The target is a bacterial single-stranded DNA-binding protein.

Target sequence: MAINRVTIMGNLTRDAELRKKGDATSVLTFGLAINEKKKDSETGEYVDAPVFVDCALFGARAEALAPYLTKGKKVSVDGRLRYHSWMKNDEKRHALSVLVTDIEFADSKGAGKDTVSAQGQSTEPETYDADIPF

Starting minibinder sequence: DMLRRIAEDFLYILYKFDDPDEAVGAVRNYVEEVYSVRALRMLLRIVRAFYLDEEDPKGKRAFREMRRIILRRIRKLQQ

Modelled complex:
Amino acid sequence: MAINRVTIMGNLTRDAELRKKGDATSVLTFGLAINEKKKDSETGEYVDAPVFVDCALFGARAEALAPYLTKGKKVSVDGRLRYHSWMKNDEKRHALSVLVTDIEFADSKGAGKDTVSAQGQSTEPETYDADIPF
Amino acid sequence: DMLRRIAEDFLYILYKFDDPDEAVGAVRNYVEEVYSVRALRMLLRIVRAFYLDEEDPKGKRAFREMRRIILRRIRKLQQ
Repeated sequence: MAINRVTIMGNLTRDAELRKKGDATSVLTFGLAINEKKKDSETGEYVDAPVFVDCALFGARAEALAPYLTKGKKVSVDGRLRYHSWMKNDEKRHALSVLVTDIEFADSKGAGKDTVSAQGQSTEPETYDADIPF
Repeated sequence: DMLRRIAEDFLYILYKFDDPDEAVGAVRNYVEEVYSVRALRMLLRIVRAFYLDEEDPKGKRAFREMRRIILRRIRKLQQ
């Protein structure tokens, strides 16, 4: 039995998209930006070099979380890698995605600070913990 | 657990591709990774659900092709 586990933390790059077709299980798709830095060879300073990861969450949790997984939200994700490949216009395409097993909201940097607009977006999750089946 | 993971992998493929031909191609590749006849029969039920809900003729043809691919895989494993 092989080990395939990913644990990452990042900010949503866009609002999550919920898809449901007939009686099939729902899927919530979203992207994460993982904050990383690289050394600039010219200046010797570290600059932002984010890593972008596509994620999918399934089922009842996807439906429950969809209203709360909006652009900029910071989350931690535990899941597994999924590779797929296909052809488009005679070009081979491939992608890696994280299929989420566990997800938790992390504190946004604005939620603990004195900003009015960030509070409006950041404080909505307090009721969601009581309503979300984790 | 194995069945749940296979279902999630498969559903992700079906939801990811807007182009039916790309979806069929990805399914063809994925199904070769599946060695459980029980799992493949579960995938047939998923394809049937998508087929019944699909209104676009091109999409319906793609789901029929997916069914053929899965059935062919089942026959290969039962030899």

Every structure and effect described here is predicted, and none rests on a binding measurement.

## Variant 1: Y15L

The starting sequence is the first working design. Its Y15, in helix 1, lies against target R19, K20 and V27 and hydrogen-bonds to R19 and the backbone of K21 and T25. The predicted effect of Y15L is negative. No reliable pose emerges, but leucine plausibly fails to cover the surface that the flat ring occupies.

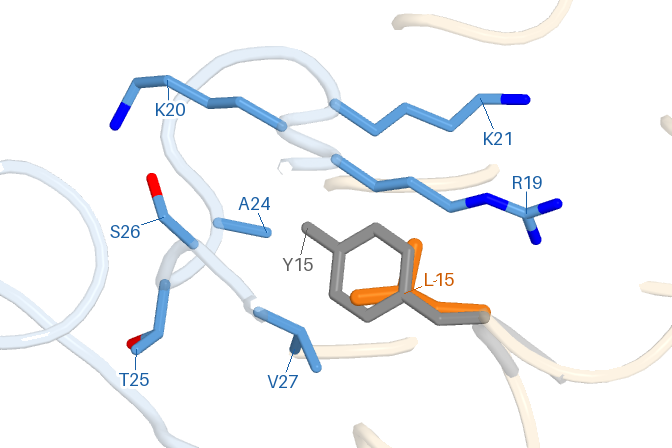
Y15L near target R19, K20, K21 and V27, with the old side chain gray, the new one orange and target residues blue. In every panel, a dashed line is a polar contact in that particular model; the discussion ignores those that don't recur across predictions.

## Variant 2: Y12F

Y12F removes the hydroxyl from a helix 1 tyrosine that rests on target A56, H84, S97 and L99 and hydrogen-bonds to S97. The mutation has a negative predicted effect, and the binder's placement becomes uncertain. Since the ring is retained, the hydroxyl probably matters, most likely through its bond to S97.

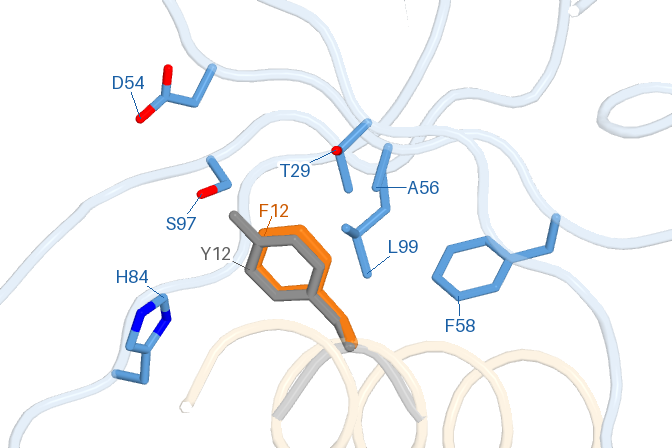
Y12F among target A56, H84, S97 and L99.

## Variant 3: A26G

Binder A26, in helix 2, only grazes target S85 and W86, and A26G deletes its methyl group. The predicted effect is neutral. Glycine stays marginally in reach of S85, while binder L11 loses contact with target F58. The methyl group appears to contribute little.

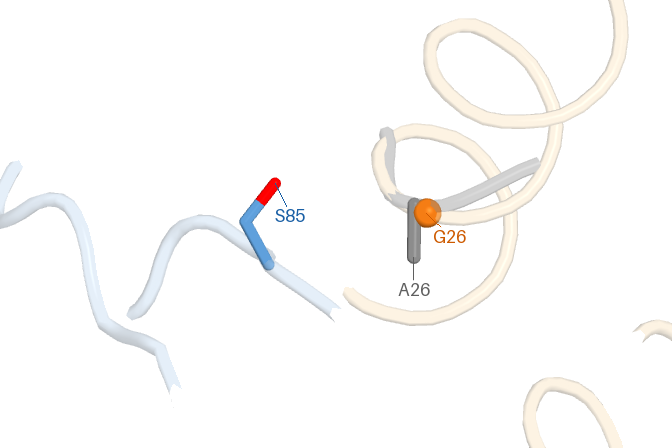
A26G beside target S85.

## Variant 4: A26F

A26F puts a large ring at the same position, where alanine skims target S85 and W86. Again the prediction is neutral. Phenylalanine makes no closer contact, but the pose shifts. Binder R5, E8 and D9 lose polar bonds to target R80, while R5 gains contact with target R82 and binder Y15 with target K21. The binder seems to accommodate the ring by moving.

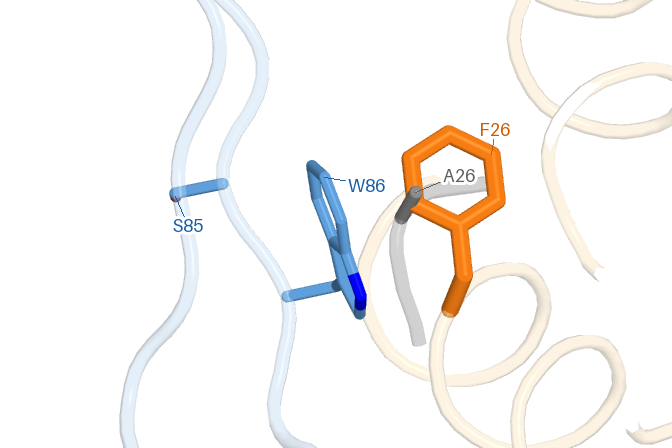
A26F beside target S85 and W86.

## Variant 5: D53A

In helix 3, binder D53 touches target K21 and G22 and hydrogen-bonds to the G22 backbone. D53A removes its carboxylate. The predicted effect is strongly positive, and this variant becomes the working design.

Alanine keeps only the K21 contact, and the binder settles differently: its Y12 reaches target F58, its Y15 lies against target K21, and its R38 pairs with target E124. The aspartate may have held the binder in a less favorable pose, so that giving up one hydrogen bond allows better packing elsewhere.

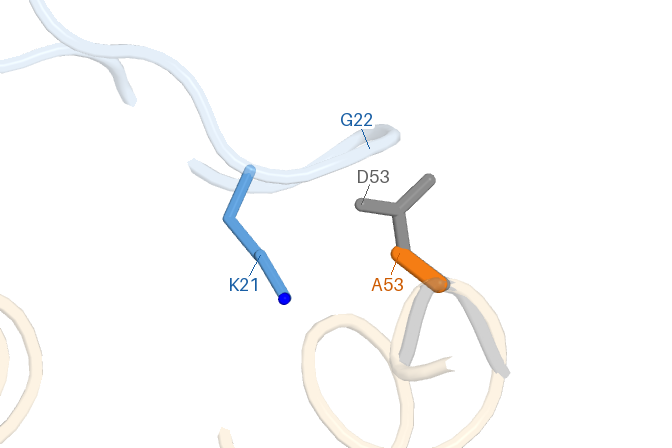
D53A next to target K21 and G22.

## Variant 6: I13S

I13S replaces a helix 1 isoleucine that leans on target H84 with a small polar residue. The result is neutral in the prediction. Serine hydrogen-bonds to target R82 instead, which may offset the lost packing.

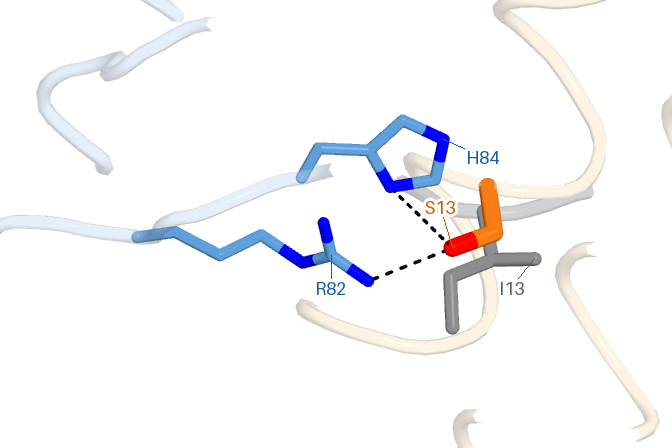
I13S with target R82 and H84.

## Variant 7: Y15E

Binder Y15 now contacts target R19, K20, K21, T25 and V27, and Y15E exchanges its ring for an acid. A strongly negative predicted effect follows, with no dependable pose. Although three of those neighbors are basic, an opposite charge apparently cannot replace aromatic packing. Lysine and arginine have long nonpolar stems, and a site lined with them need not favor an acid.

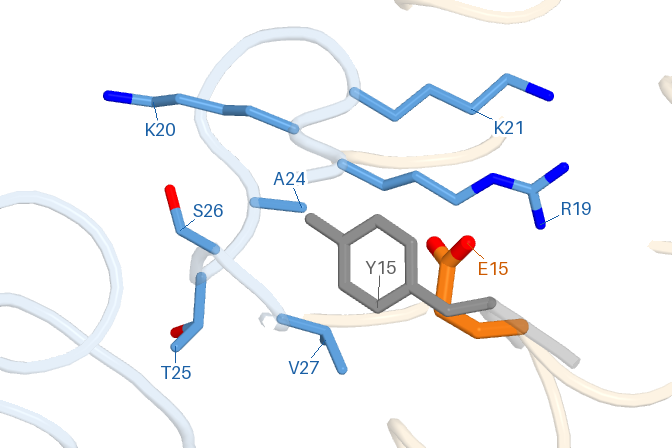
Y15E among target R19, K20, K21, T25 and V27.

## Variant 8: L3K

L3K adds a positive charge early in helix 1, where leucine has no consistent contact with the target. Its predicted effect is neutral. The lysine forms a salt bridge with target E124 as binder R38 loses its own, so one ion pair seems simply to replace another.

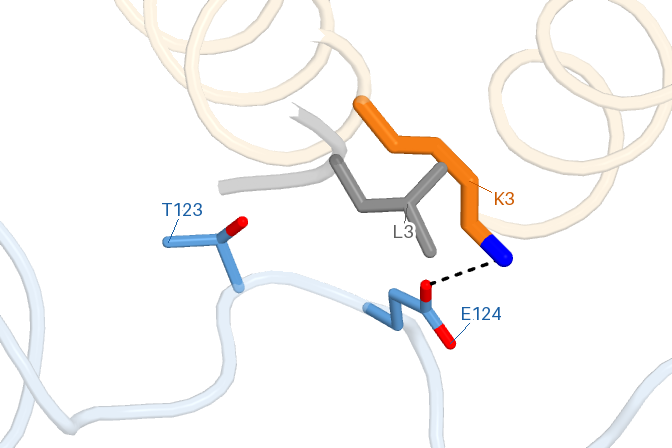
L3K near target T123 and E124.

## Variant 9: F17H

Binder F17, in the loop after helix 1, sits against target W86. F17H substitutes a smaller, polar ring. Here the predicted effect is large and positive, and the mutation joins D53A in the working design.

Histidine keeps the W86 contact and adds a hydrogen bond to target H84. Binder K16 also meets W86 and binder N29 gains a bond to target S85, while binder R38 and R67 lose their links to target E124 and I132. The likely advantage is that imidazole can both pack and hydrogen-bond, which suits this partly aromatic, partly polar strand.

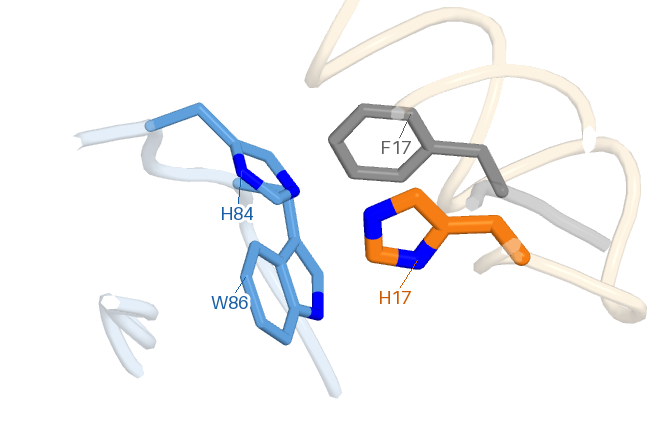
F17H with target H84 and W86.

## Variant 10: Y15W

Y15W enlarges the helix 1 ring that nestles against target R19 to K21 and T25 to V27. The prediction is negative. Tryptophan keeps much of the packing but loses T25, S26 and the hydrogen bonds. Binder K16 also leaves target W86, and binder D18 loses a salt bridge to target R19. The indole may be too bulky to fit without disturbing its neighbors.

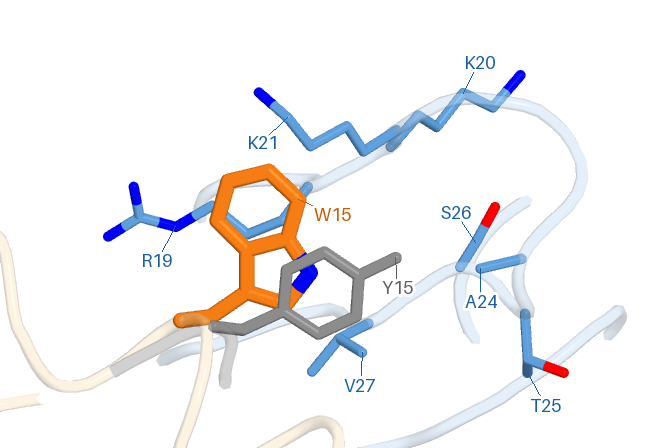
Y15W among target R19 to K21 and A24 to V27.

## Variant 11: G25S

Binder G25, in helix 2, makes only glancing contact with target S85 and W86. G25S gives it a short polar side chain. The predicted effect is positive, and the working design takes up the mutation. Serine touches target M87 and hydrogen-bonds to its backbone, probably securing helix 2 to a further part of the strand.

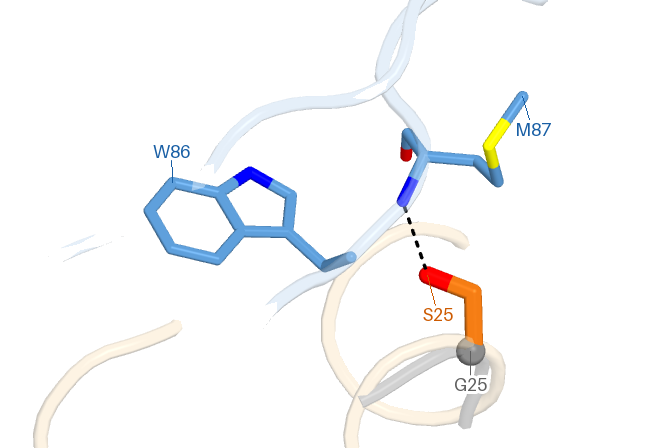
G25S beside target W86 and M87.

## Variant 12: A53H

A53H places a ring in helix 3 where alanine touches target K21. This proves neutral in the prediction, and alanine stays. Histidine reaches both K21 and G22 of the target, while packing is lost between binder L11 and target F58 and between binder E54 and K21. The tolerance suggests that the earlier gain here owes more to removing aspartate than to alanine's small size.

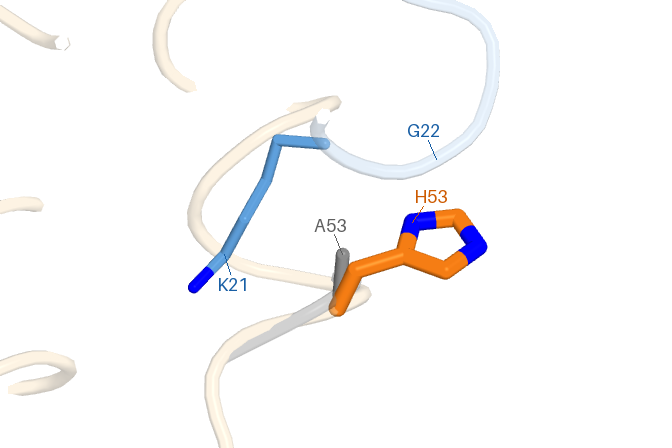
A53H next to target K21 and G22.

## Variant 13: E54D

Binder E54, a loop residue, lies against target K21 and forms a salt bridge with it. Shortening it with E54D has a neutral predicted effect. Aspartate preserves both interactions, presumably because the flexible lysine can meet either acid.

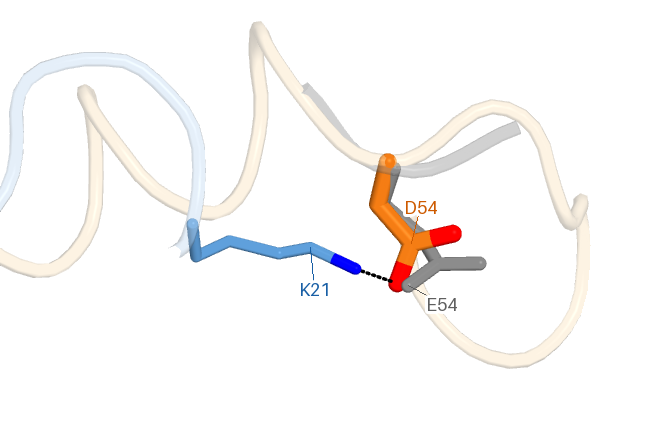
Binder mutation E54D with target K21.

## Variant 14: A26F

A26F is now made in a working design carrying D53A, F17H and G25S, where A26 lightly brushes target H84, S85 and W86. The predicted effect is strongly negative. The ring presses on H84, and the binder loses its K16 packing with target W86, its S25 packing with target M87 and its N29 bond to the target S85 backbone.

Bulk probably pries helix 2 away from a strand that it now engages more closely. The same mutation is neutral in the starting design, although these variants do not isolate which intervening change makes the difference.

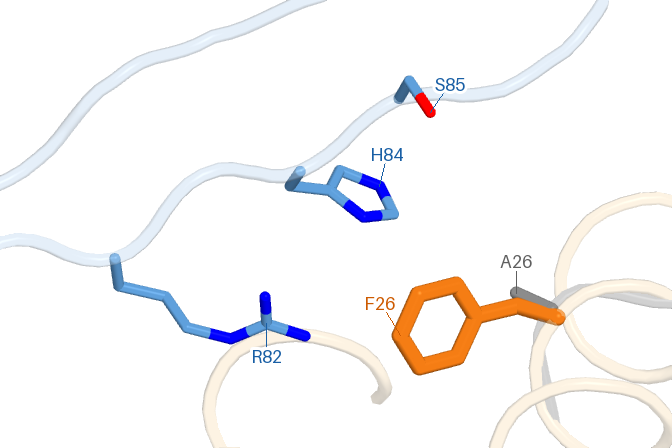
A26F near target R82, H84 and S85.

## Variant 15: D9E

In helix 1, binder D9 forms salt bridges with target R80 and R82 and rests against the latter. D9E lengthens it by one methylene. The predicted outcome is neutral. Both bridges survive and glutamate also reaches target L99, while binder Y30 parts from R82. Either acid appears able to serve the arginine pair.

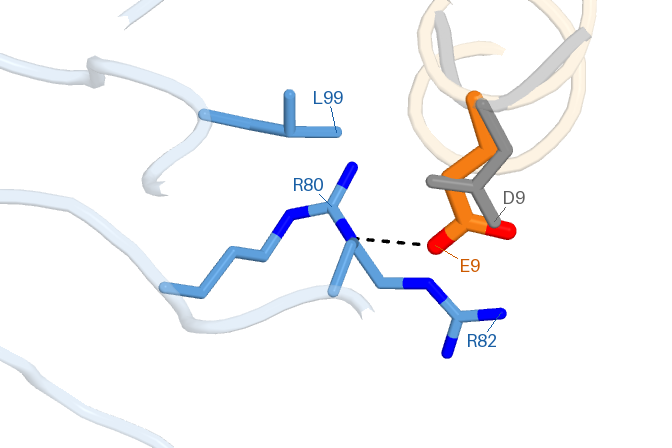
D9E with target R80, R82 and L99.

## Variant 16: Y15F

Y15F removes the hydroxyl through which binder Y15 bonds to the backbone of target K21 and T25. The effect is predicted to be neutral, and tyrosine is retained. Phenylalanine still lies against target R19, K20, K21 and V27 and keeps the backbone bond to R19. The hydroxyl's bonds and the T25 and S26 contacts disappear, as does binder L11's contact with target F58.

Taken with leucine, glutamate and tryptophan, this suggests that the site chiefly recognizes a six-membered aromatic ring. The same substitution is unfavorable at binder Y12, so a hydrogen bond's presence alone says little about its worth.

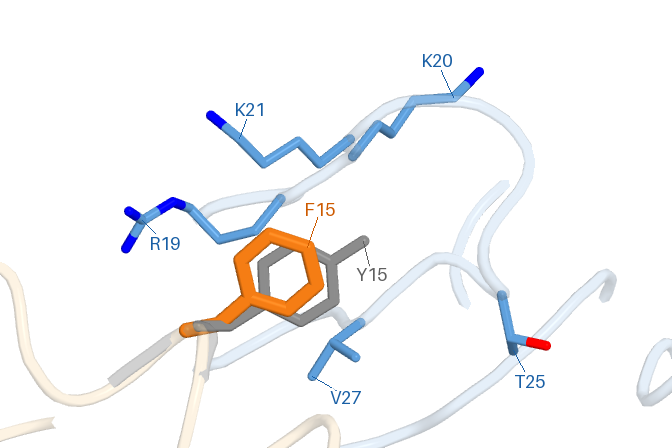
Y15F among target R19, K20, K21, T25 and V27.

## Variant 17: Y30Q

Binder Y30, in helix 2, leans on target R82, and Y30Q swaps its ring for an amide. The mutation is neutral in its predicted effect. Glutamine hydrogen-bonds to R82, apparently a fair exchange for the packing.

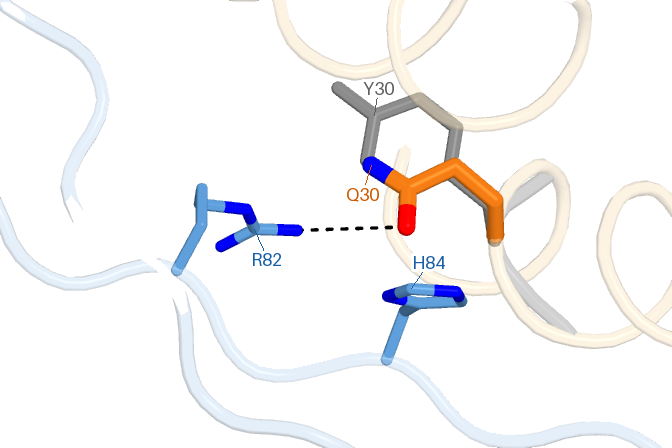
Y30Q near target R82 and H84.

## What the target favors

The best design overall carries F17H, G25S and D53A, and their combined predicted effect relative to the start is strongly positive.

Final sequence: DMLRRIAEDFLYILYKHDDPDEAVSAVRNYVEEVYSVRALRMLLRIVRAFYLAEEDPKGKRAFREMRRIILRRIRKLQQ

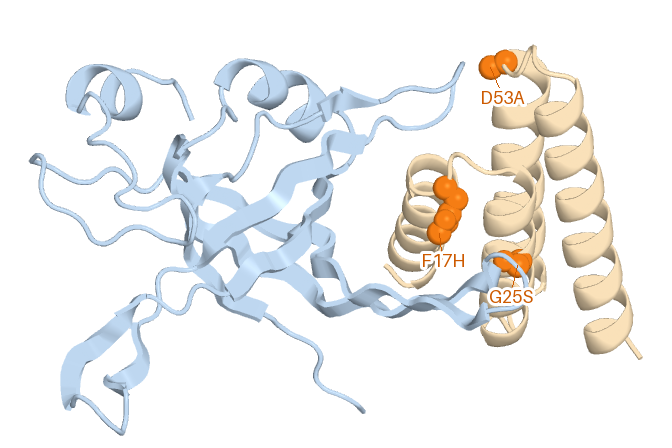
The final complex, with the target pale blue, the binder pale orange and the side chains that differ from the start as orange spheres.

The predictions favor two aromatic anchors on binder helix 1. Position 12 prefers tyrosine, with its hydroxyl bonded to target S97. Position 15 accepts tyrosine or phenylalanine against target R19 to K21 and V27. Nearby, either acid at binder position 9 pairs with target R80 and R82.

Along the target strand from H84 to M87, compact side chains that both pack and hydrogen-bond fare best: histidine at binder position 17 and serine at 25. Beside target K21, alanine or histidine suits binder position 53, and either acid suits 54. Binder positions 3, 13 and 30 tolerate the polar replacements tried, without gain.

The predictions argue against removing the binder's Y12 hydroxyl, placing leucine, glutamate or tryptophan at 15, and keeping aspartate at 53. They also favor leaving position 26 small once helix 2 is closely engaged with the target strand.